# Mutating a helical minibinder against a putative quinol monooxygenase

The target, a bacterial putative quinol monooxygenase: MQEVFIVGEMQCAPDKIAEVETILTRLRAATRAEKGCIFYQFFEAENRPGVFATIEHWQNAEAEAAHWGTEHLREATSRLGPLLIGDMRLSRYNRTGGETGCI

The starting binder, 76 residues long: NKAREEALKESIKELKEILEELENSGKDSEQMRNYIRRIREKIELLESGNVTEEQQDSIKFFLMMVEFALEKIKAQ

Folding the sequences together gives this model.
């Protein structure tokens, strides 16, 4: 089964950061309880207030696909919509050769 | 492939339906015009046939956002 790695980026106005963080905190907790969620975390950009990244690691494609069907993602996405500037960007990555462990 | 192609067609259909509802809402604000512009851009991208899986995921996320925005507008 092939692992799935995702990096995302989103942006909000600086005065919306606390509200976005509240939504992301709830989303993170619920997502980490999903079967096959190995790693799921949000990060703030050091030099760009309101820019957030997500880094995700799923056991396989089936676990990642199931995540898209969850109520907690739908609810979080719906609440984030009016707060975000521009598009959510999502990129998929493969582990580079040779290494297969936690670093 | 065929499943991805069908998902593209469904996304286009959903975006066009939302666009029609926004245009028919009678509301005209800078935020509304921005949503309309972004929806049209995404429809063009999807119809181009040159959309990556990552771009499809971004658009799927965008769909969830605009559906909620539309629901809030209709509830006012």
């Amino acid at each position: 089964m092939q692992e799935v790695f995702i990096v995302g980026e989103m942006q909000c106005a600086p005065d919306k950061i606390a509200e976005v963080e509240t939504i992301l905190t709830r989303l993170r907790a619920a997502t980490r309880a999903e079967k096959g969620c190995i790693f799921y975390q949000f990060f703030e950009a050091e030099n760009r207030p309101g820019v957030f990244a997500t880094i995700e690691h799923w056991q396989n494609a089936e676990a990642e696909a199931a995540h898209w069907g969850t109520e907690h993602l739908r609810e979080a996405t719906s609440r984030l919509g009016p707060l975000l500037i521009g598009d959510m960007r999502l990129s998929r990555y493969n582990r580079t050769g040779g290494e297969t462990g936690c670093i | 492939n065929k499943a991805r192609e069908e998902a593209l067609k469904e996304s286009i259909k959903e975006l066009k339906e939302i666009l029609e509802e926004l245009e028919n809402s009678g509301k005209d604000s800078e935020q509304m015009r921005n949503y309309i512009r972004r929806i049209r851009e995404k429809i063009e991208l999807l119809e181009s046939g040159n959309v990556t899986e990552e771009q499809q995921d971004s658009i799927k996320f965008f769909l969830m956002m605009v559906e909620f925005a539309l629901e809030k507008i209709k509830a006012q």

The target site has a helical side, from Trp68 to Pro82, a loop carrying Gly86, Asp87 and Met88, and a strand running to Arg92. The binder meets it with helices 2 and 3. Every structure and outcome here is computed, not measured in an assay.

Each variant mutates the best binder so far, called the template, which stays in place unless beaten.

## 1. Positions 62 and 68

Histidine goes in place of Phe62, which grazes the target's Asp87, and arginine in place of Phe68, which lies against its Ser78 and Pro82. Against the template, this variant likely loses on binding. No reliable pose emerges. Losing hydrophobic surface from helix 3 may matter, but the mutations cannot be separated.

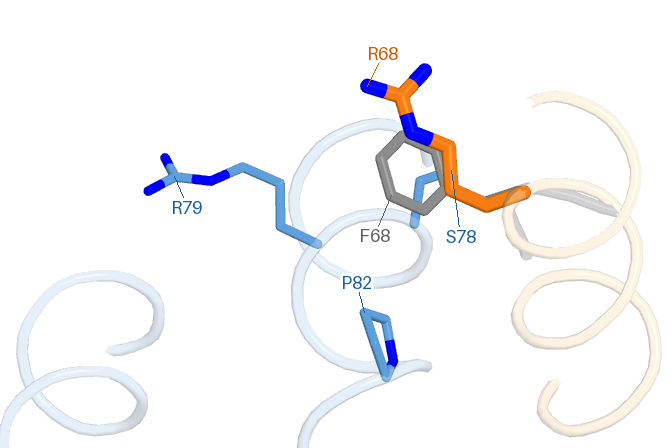
Arginine (orange) in place of Phe68 (gray), overlaid on the template's pose near target Ser78, Arg79 and Pro82 (blue). In every panel, a dashed line is a polar contact in that particular model; only those that persist from model to model count as bonds in the text.

## 2. Positions 38 and 68

This variant has tyrosine in place of Phe68 and aspartate in place of Arg38, a helix 2 residue that hydrogen-bonds to the target's Gly86 backbone and salt-bridges to Asp87. The predicted interaction loses strength. The pose is uncertain, though a carboxylate facing Asp87 would plausibly repel it.

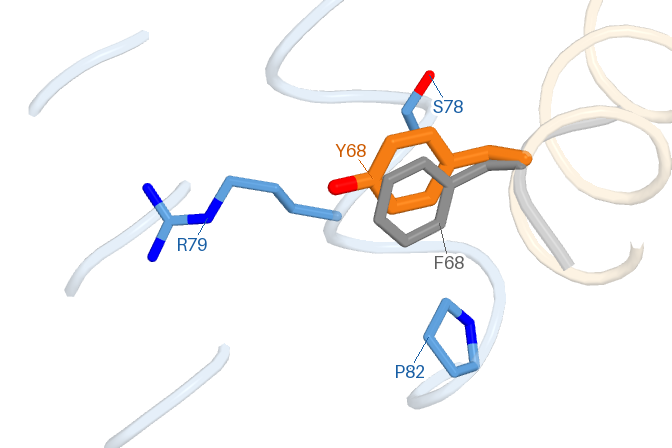
Tyrosine in place of Phe68, overlaid on the template's pose near target Ser78, Arg79 and Pro82.

## 3. Position 61

Glutamate goes in place of Phe61, which nestles among the target's Thr77, Leu84 and Met88. The interface is expected to weaken. No dependable pose results, probably because this largely hydrophobic patch cannot compensate for burying a charge.

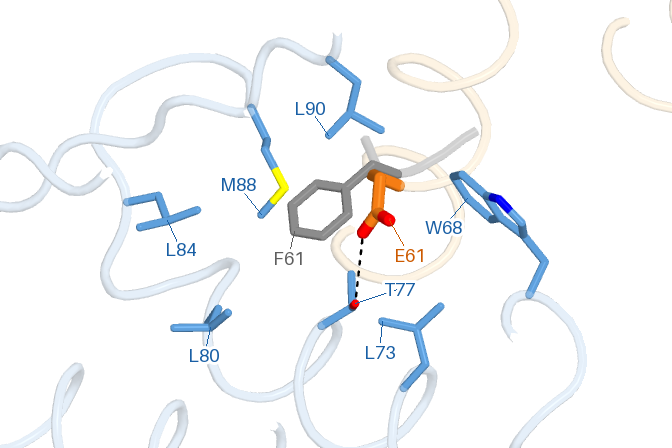
Glutamate in place of Phe61, with target Trp68, Thr77, Leu84 and Met88.

## 4. Position 53

Here arginine stands in place of Glu53, which packs against and salt-bridges to the target's Arg92. The binder is a stronger predicted hit and becomes the template.

Arg53 still lies against Arg92, despite their like charges. Elsewhere, binder Phe61 gains the target's Trp68, and Met64 its Arg74. Improved packing may outweigh the lost salt bridge.

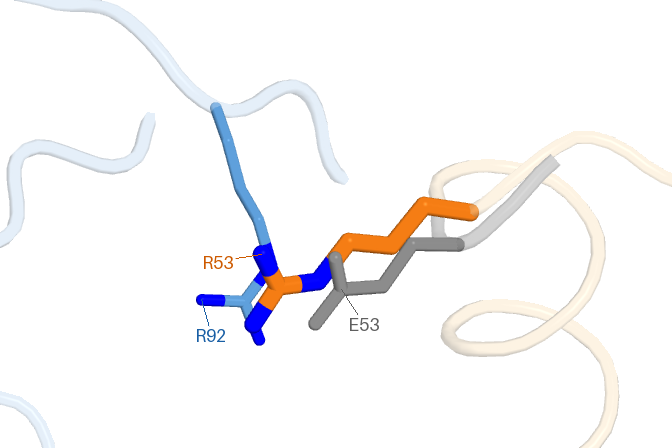
Arginine in place of Glu53, beside target Arg92.

## 5. Positions 42 and 53

Glutamine goes in place of Lys42, a salt-bridge partner of the target's Asp87, and lysine in place of Arg53, beside its Arg92. This variant likely loses on binding by a wide margin. With no trustworthy pose, the cause is open: glutamine removes a charge pair, and lysine lacks the flat end that lets arginines stack.

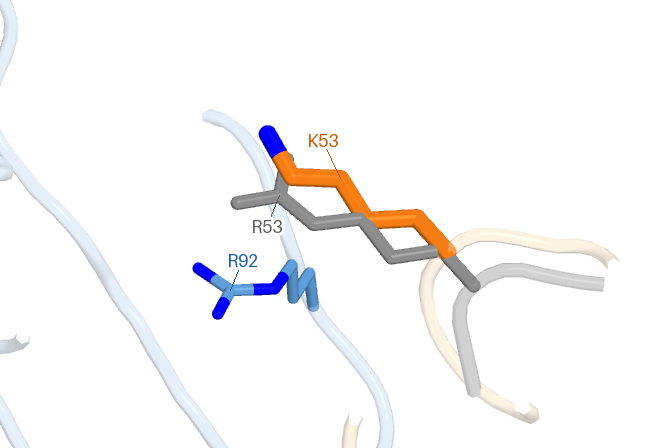
Lysine in place of Arg53, beside target Arg92.

## 6. Positions 62 and 68

The mutations are isoleucine in place of Phe62, at the fringe of the target's Asp87, and methionine in place of Phe68, now touching only its Ser78. The computed interaction loses much of its strength. The binder cannot be placed with confidence, so hydrophobicity alone seems insufficient across these two positions.

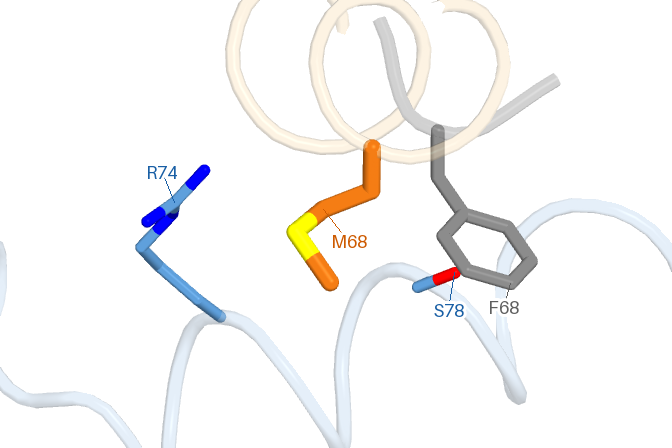
Methionine in place of Phe68, with target Arg74 and Ser78.

## 7. Positions 60 and 65

Arginine goes in place of Lys60, which rests on the target's Trp68, and isoleucine in place of Met65, which covers its Thr77 and Gly81. The modelled interface becomes stronger, and both mutations enter the template.

Arg60 keeps Trp68, while Ile65 touches only Gly81. Binder Glu71 gains a salt bridge to the target's Arg74, which Met64 releases. Arginine may suit the aromatic ring, and compact isoleucine the exposed backbone at glycine, but neither is tested alone.

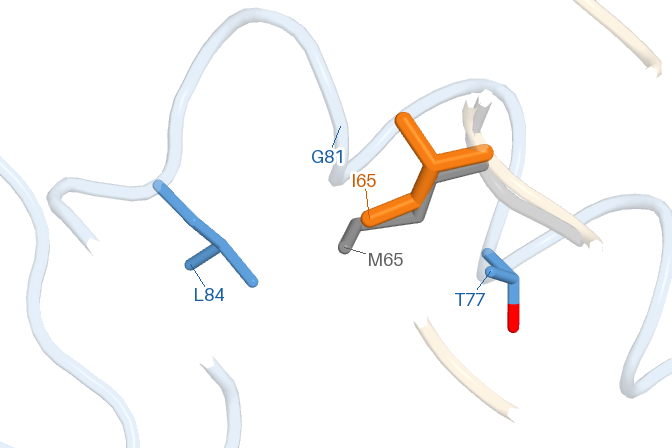
Isoleucine in place of Met65, with target Thr77, Gly81 and Leu84.

## 8. Positions 60 and 65

This variant has serine in place of Arg60, on the target's Trp68, and phenylalanine in place of Ile65, on its Gly81. It is a weaker predicted hit.

Ser60 still touches Trp68, and Phe65 spreads over the target's Thr77, Ser78, Gly81 and Pro82, but binder Glu71 loses its salt bridge. Broader contact need not mean better fit; the ring may crowd the helices.

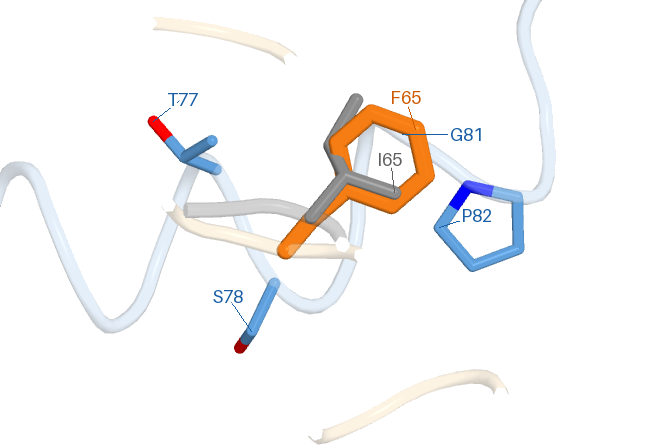
Phenylalanine in place of Ile65, with target Thr77, Ser78, Gly81 and Pro82.

## 9. Positions 38 and 54

Threonine goes in place of Arg38, the partner of the target's Gly86 and Asp87. Aspartate goes in place of Glu54, which lies along the target's Leu90 and Ser91 and hydrogen-bonds to the Arg92 backbone. The variant likely loses heavily on binding.

Asp54 preserves its predecessor's contacts, whereas Thr38 makes no lasting one. Suspicion falls on the missing arginine.

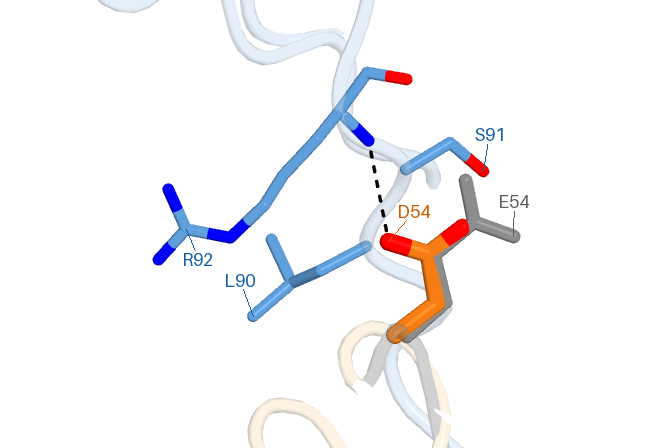
Aspartate in place of Glu54, along target Leu90, Ser91 and Arg92.

## 10. Positions 54 and 67

Arginine goes in place of Glu54, on the target's strand, and leucine in place of Glu67, which brushes its Arg74. The predicted interaction weakens sharply. No convincing pose appears. Both mutations remove an acid near a target arginine, and Arg54 presumably cannot accept the backbone hydrogen bond.

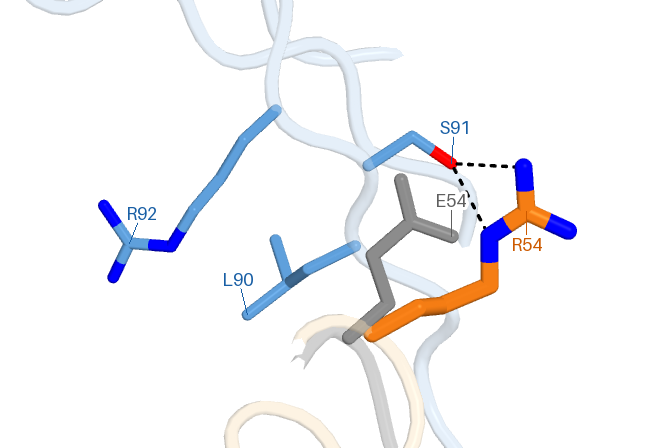
Arginine in place of Glu54, along target Leu90, Ser91 and Arg92.

## 11. Positions 38 and 68

Histidine stands in place of Arg38, at the target's Gly86 and Asp87, and tyrosine in place of Phe68, at its Ser78. The interface is expected to become much weaker. The pose is unresolved. Histidine, short and mostly neutral, probably replaces arginine poorly, though tyrosine may share the blame.

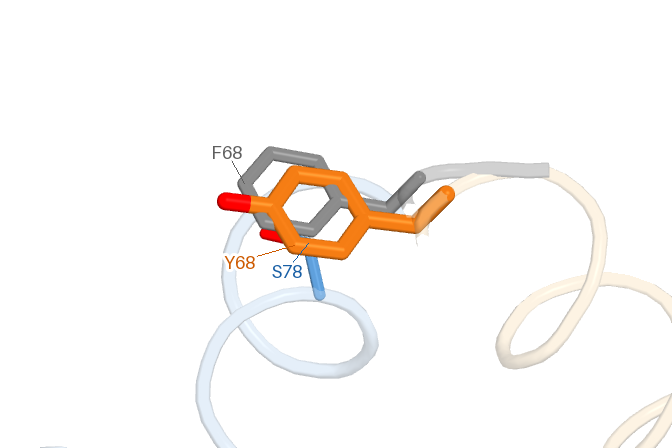
Tyrosine in place of Phe68, beside target Ser78.

## 12. Positions 29 and 54

Threonine goes in place of Ser29, a loop residue with no stable target contact, and aspartate in place of Glu54, on the target's strand. This stronger predicted hit becomes the template.

Thr29 stays off the interface and Asp54 keeps the strand contacts. Binder Ser58 adds a hydrogen bond to the target's Leu90 backbone, perhaps because the shorter acid allows a closer approach. Aspartate's presence here further implicates Thr38 in variant 9.

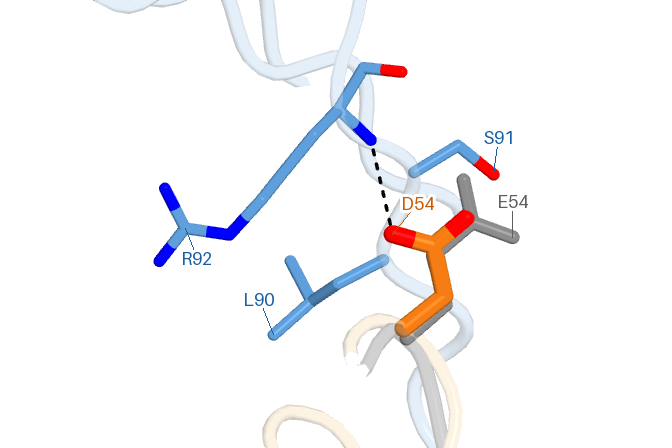
Aspartate in place of Glu54, along target Leu90, Ser91 and Arg92.

## 13. Positions 21, 31, 68 and 73

Leucine goes in place of Gln31, which skims the target's Pro82, and serine in place of Phe68, on its Ser78. Away from the interface come glutamine in place of Glu21 and valine in place of Ile73. The variant likely wins on binding by a large margin, and all four mutations carry forward.

Leu31 packs against Pro82, Ser68 hydrogen-bonds to Ser78, and binder Lys72 reaches the Ser78 backbone. Leucine plausibly suits the nonpolar proline ring, and serine its polar partner, but the credit cannot be divided.

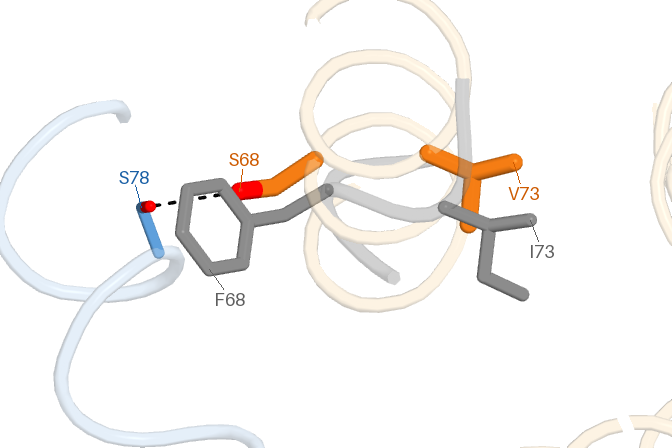
Serine in place of Phe68 and valine in place of Ile73, with target Ser78.

## 14. Positions 31, 35, 53 and 60

Methionine goes in place of Leu31, on the target's Pro82, and phenylalanine in place of Tyr35, which hydrogen-bonds to its Gly81 backbone. Serine in place of Arg53 and proline in place of Arg60 alter the partners of its Arg92 and Trp68. The computed interaction loses a great deal of strength.

Met31 and Pro60 keep their partners, Phe35 packs without hydrogen bonding, and Ser53 disengages. Binder Arg38 loses its salt bridge, and Asp54 trades the target's Arg92 backbone for Ser91. Proline may distort helix 3, compounding these losses.

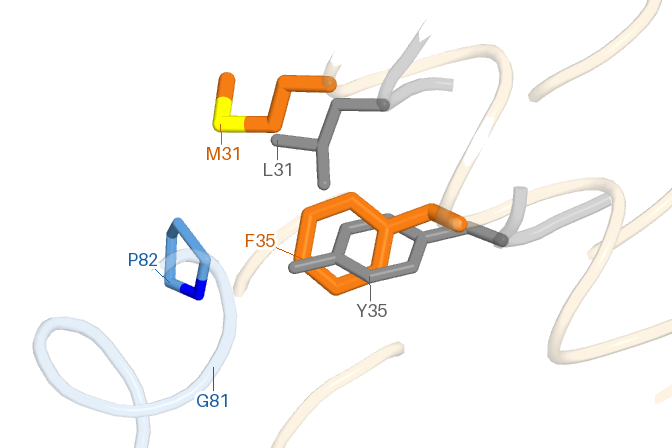
Phenylalanine in place of Tyr35 and methionine in place of Leu31, with target Gly81 and Pro82.

## 15. Positions 31, 38, 65 and 68

This variant has valine in place of Leu31, glutamine in place of Arg38, leucine in place of Ile65 and aspartate in place of Ser68. The old residues meet the target's Pro82, Gly86–Asp87, Gly81 and Ser78, respectively. The modelled interface becomes far weaker.

Val31 loses Pro82, Gln38 only grazes Asp87, and Asp68 touches Ser78 without a hydrogen bond. Binder Ser58 and Lys72 each lose a bond to target backbone. Leu65's wider packing apparently cannot compensate.

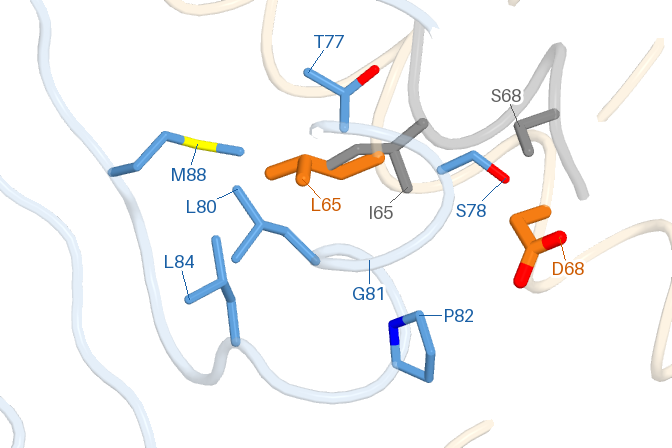
Leucine in place of Ile65 and aspartate in place of Ser68, with target Thr77, Ser78, Leu80, Gly81 and Leu84.

## 16. Positions 38 and 65

Asparagine goes in place of Arg38, at the target's Gly86 and Asp87, and threonine in place of Ile65, at its Gly81. The result is a weaker predicted hit.

Asn38 scarcely reaches Asp87, while Thr65 touches the target's Thr77 and Gly81. Binder Leu31 loses its packing, and Tyr35 and Ser68 their hydrogen bonds, suggesting that the binder shifts.

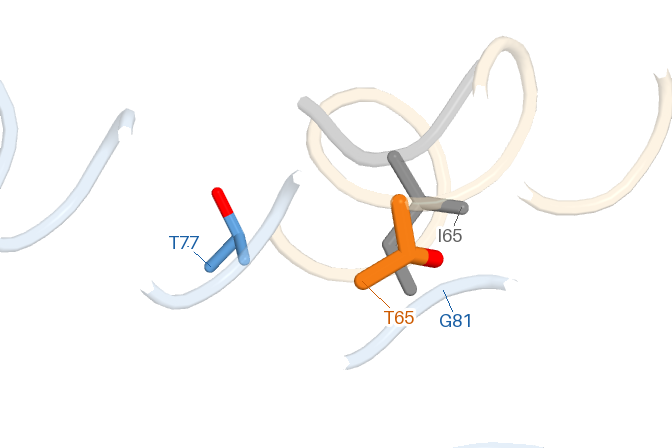
Threonine in place of Ile65, with target Thr77 and Gly81.

## 17. Positions 65 and 71

Leucine goes in place of Ile65, on the target's Gly81, and tyrosine in place of Glu71, which by now has no persistent target contact. The variant likely loses badly on binding.

Tyr71 finds no partner, Leu65 adds the target's Thr77, and binder Phe61 gains its Leu84. These contacts do not explain the drop.

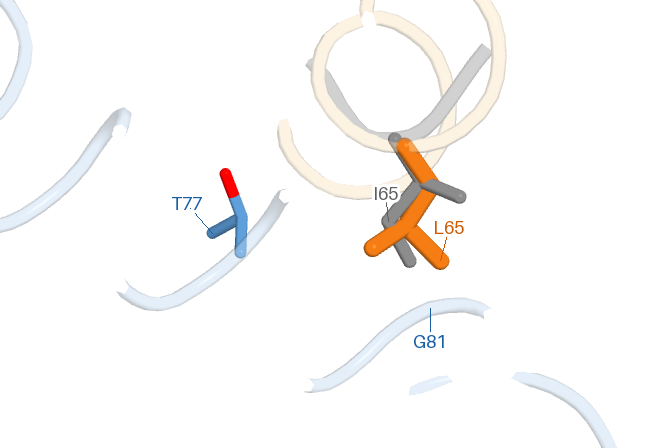
Leucine in place of Ile65, with target Thr77 and Gly81.

## 18. Positions 31, 54, 60 and 65

The mutations are isoleucine in place of Leu31, serine in place of Asp54, lysine in place of Arg60 and threonine in place of Ile65. The old residues meet the target's Pro82, strand, Trp68 and Gly81, respectively. The predicted interaction loses strength.

Lys60 keeps Trp68, Thr65 adds Thr77, and Ser54 retains the backbone bond but leaves Leu90. Ile31 disengages, and binder Tyr35 and Ser58 each lose a hydrogen bond to target backbone. Several small losses probably add up.

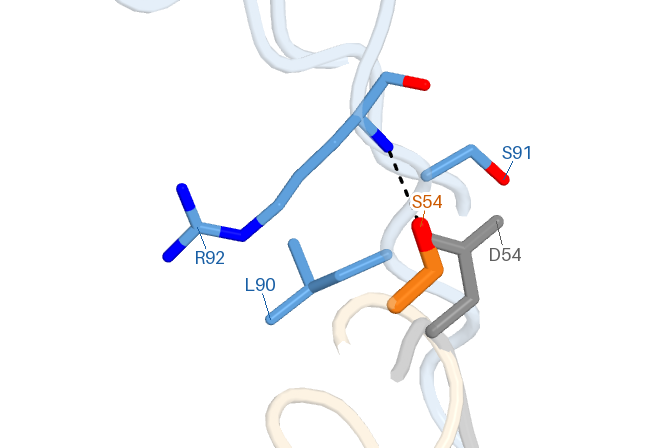
Serine in place of Asp54, along target Leu90, Ser91 and Arg92.

## What this target wants

Variant 13 is the best design, with a confidently modelled interface and far better predicted binding than the start: NKAREEALKESIKELKEILEQLENSGKDTELMRNYIRRIREKIELLESGNVTRDQQDSIRFFLMIVESALEKVKAQ

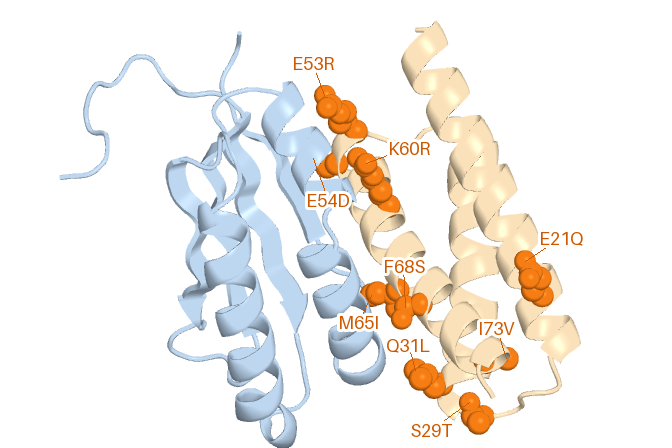
The final complex, target pale blue and binder pale orange, with side chains that differ from the start as orange spheres.

The predictions favor a hydrophobic center, with binder Phe61 and Met64 against the target's Trp68 and Thr77, Arg60 on its Trp68, Ile65 on its Gly81 and Leu31 on its Pro82.

Around this, they favor long positive side chains, Arg38 and Lys42, facing the target's Asp87. Binder Asp54, Asp57 and Ser58 supply acids and a hydroxyl along the target's strand, with Arg53 against its Arg92. Binder Tyr35, Ser68 and Lys72 donate hydrogen bonds to the target's Gly81 and Ser78.

They disfavor charge at position 61 and, in combination with other mutations, shorter residues at 38, arginine at 54, proline at 60, and phenylalanine, leucine or threonine at 65. Extra packing is a poor trade when it costs the surrounding polar contacts.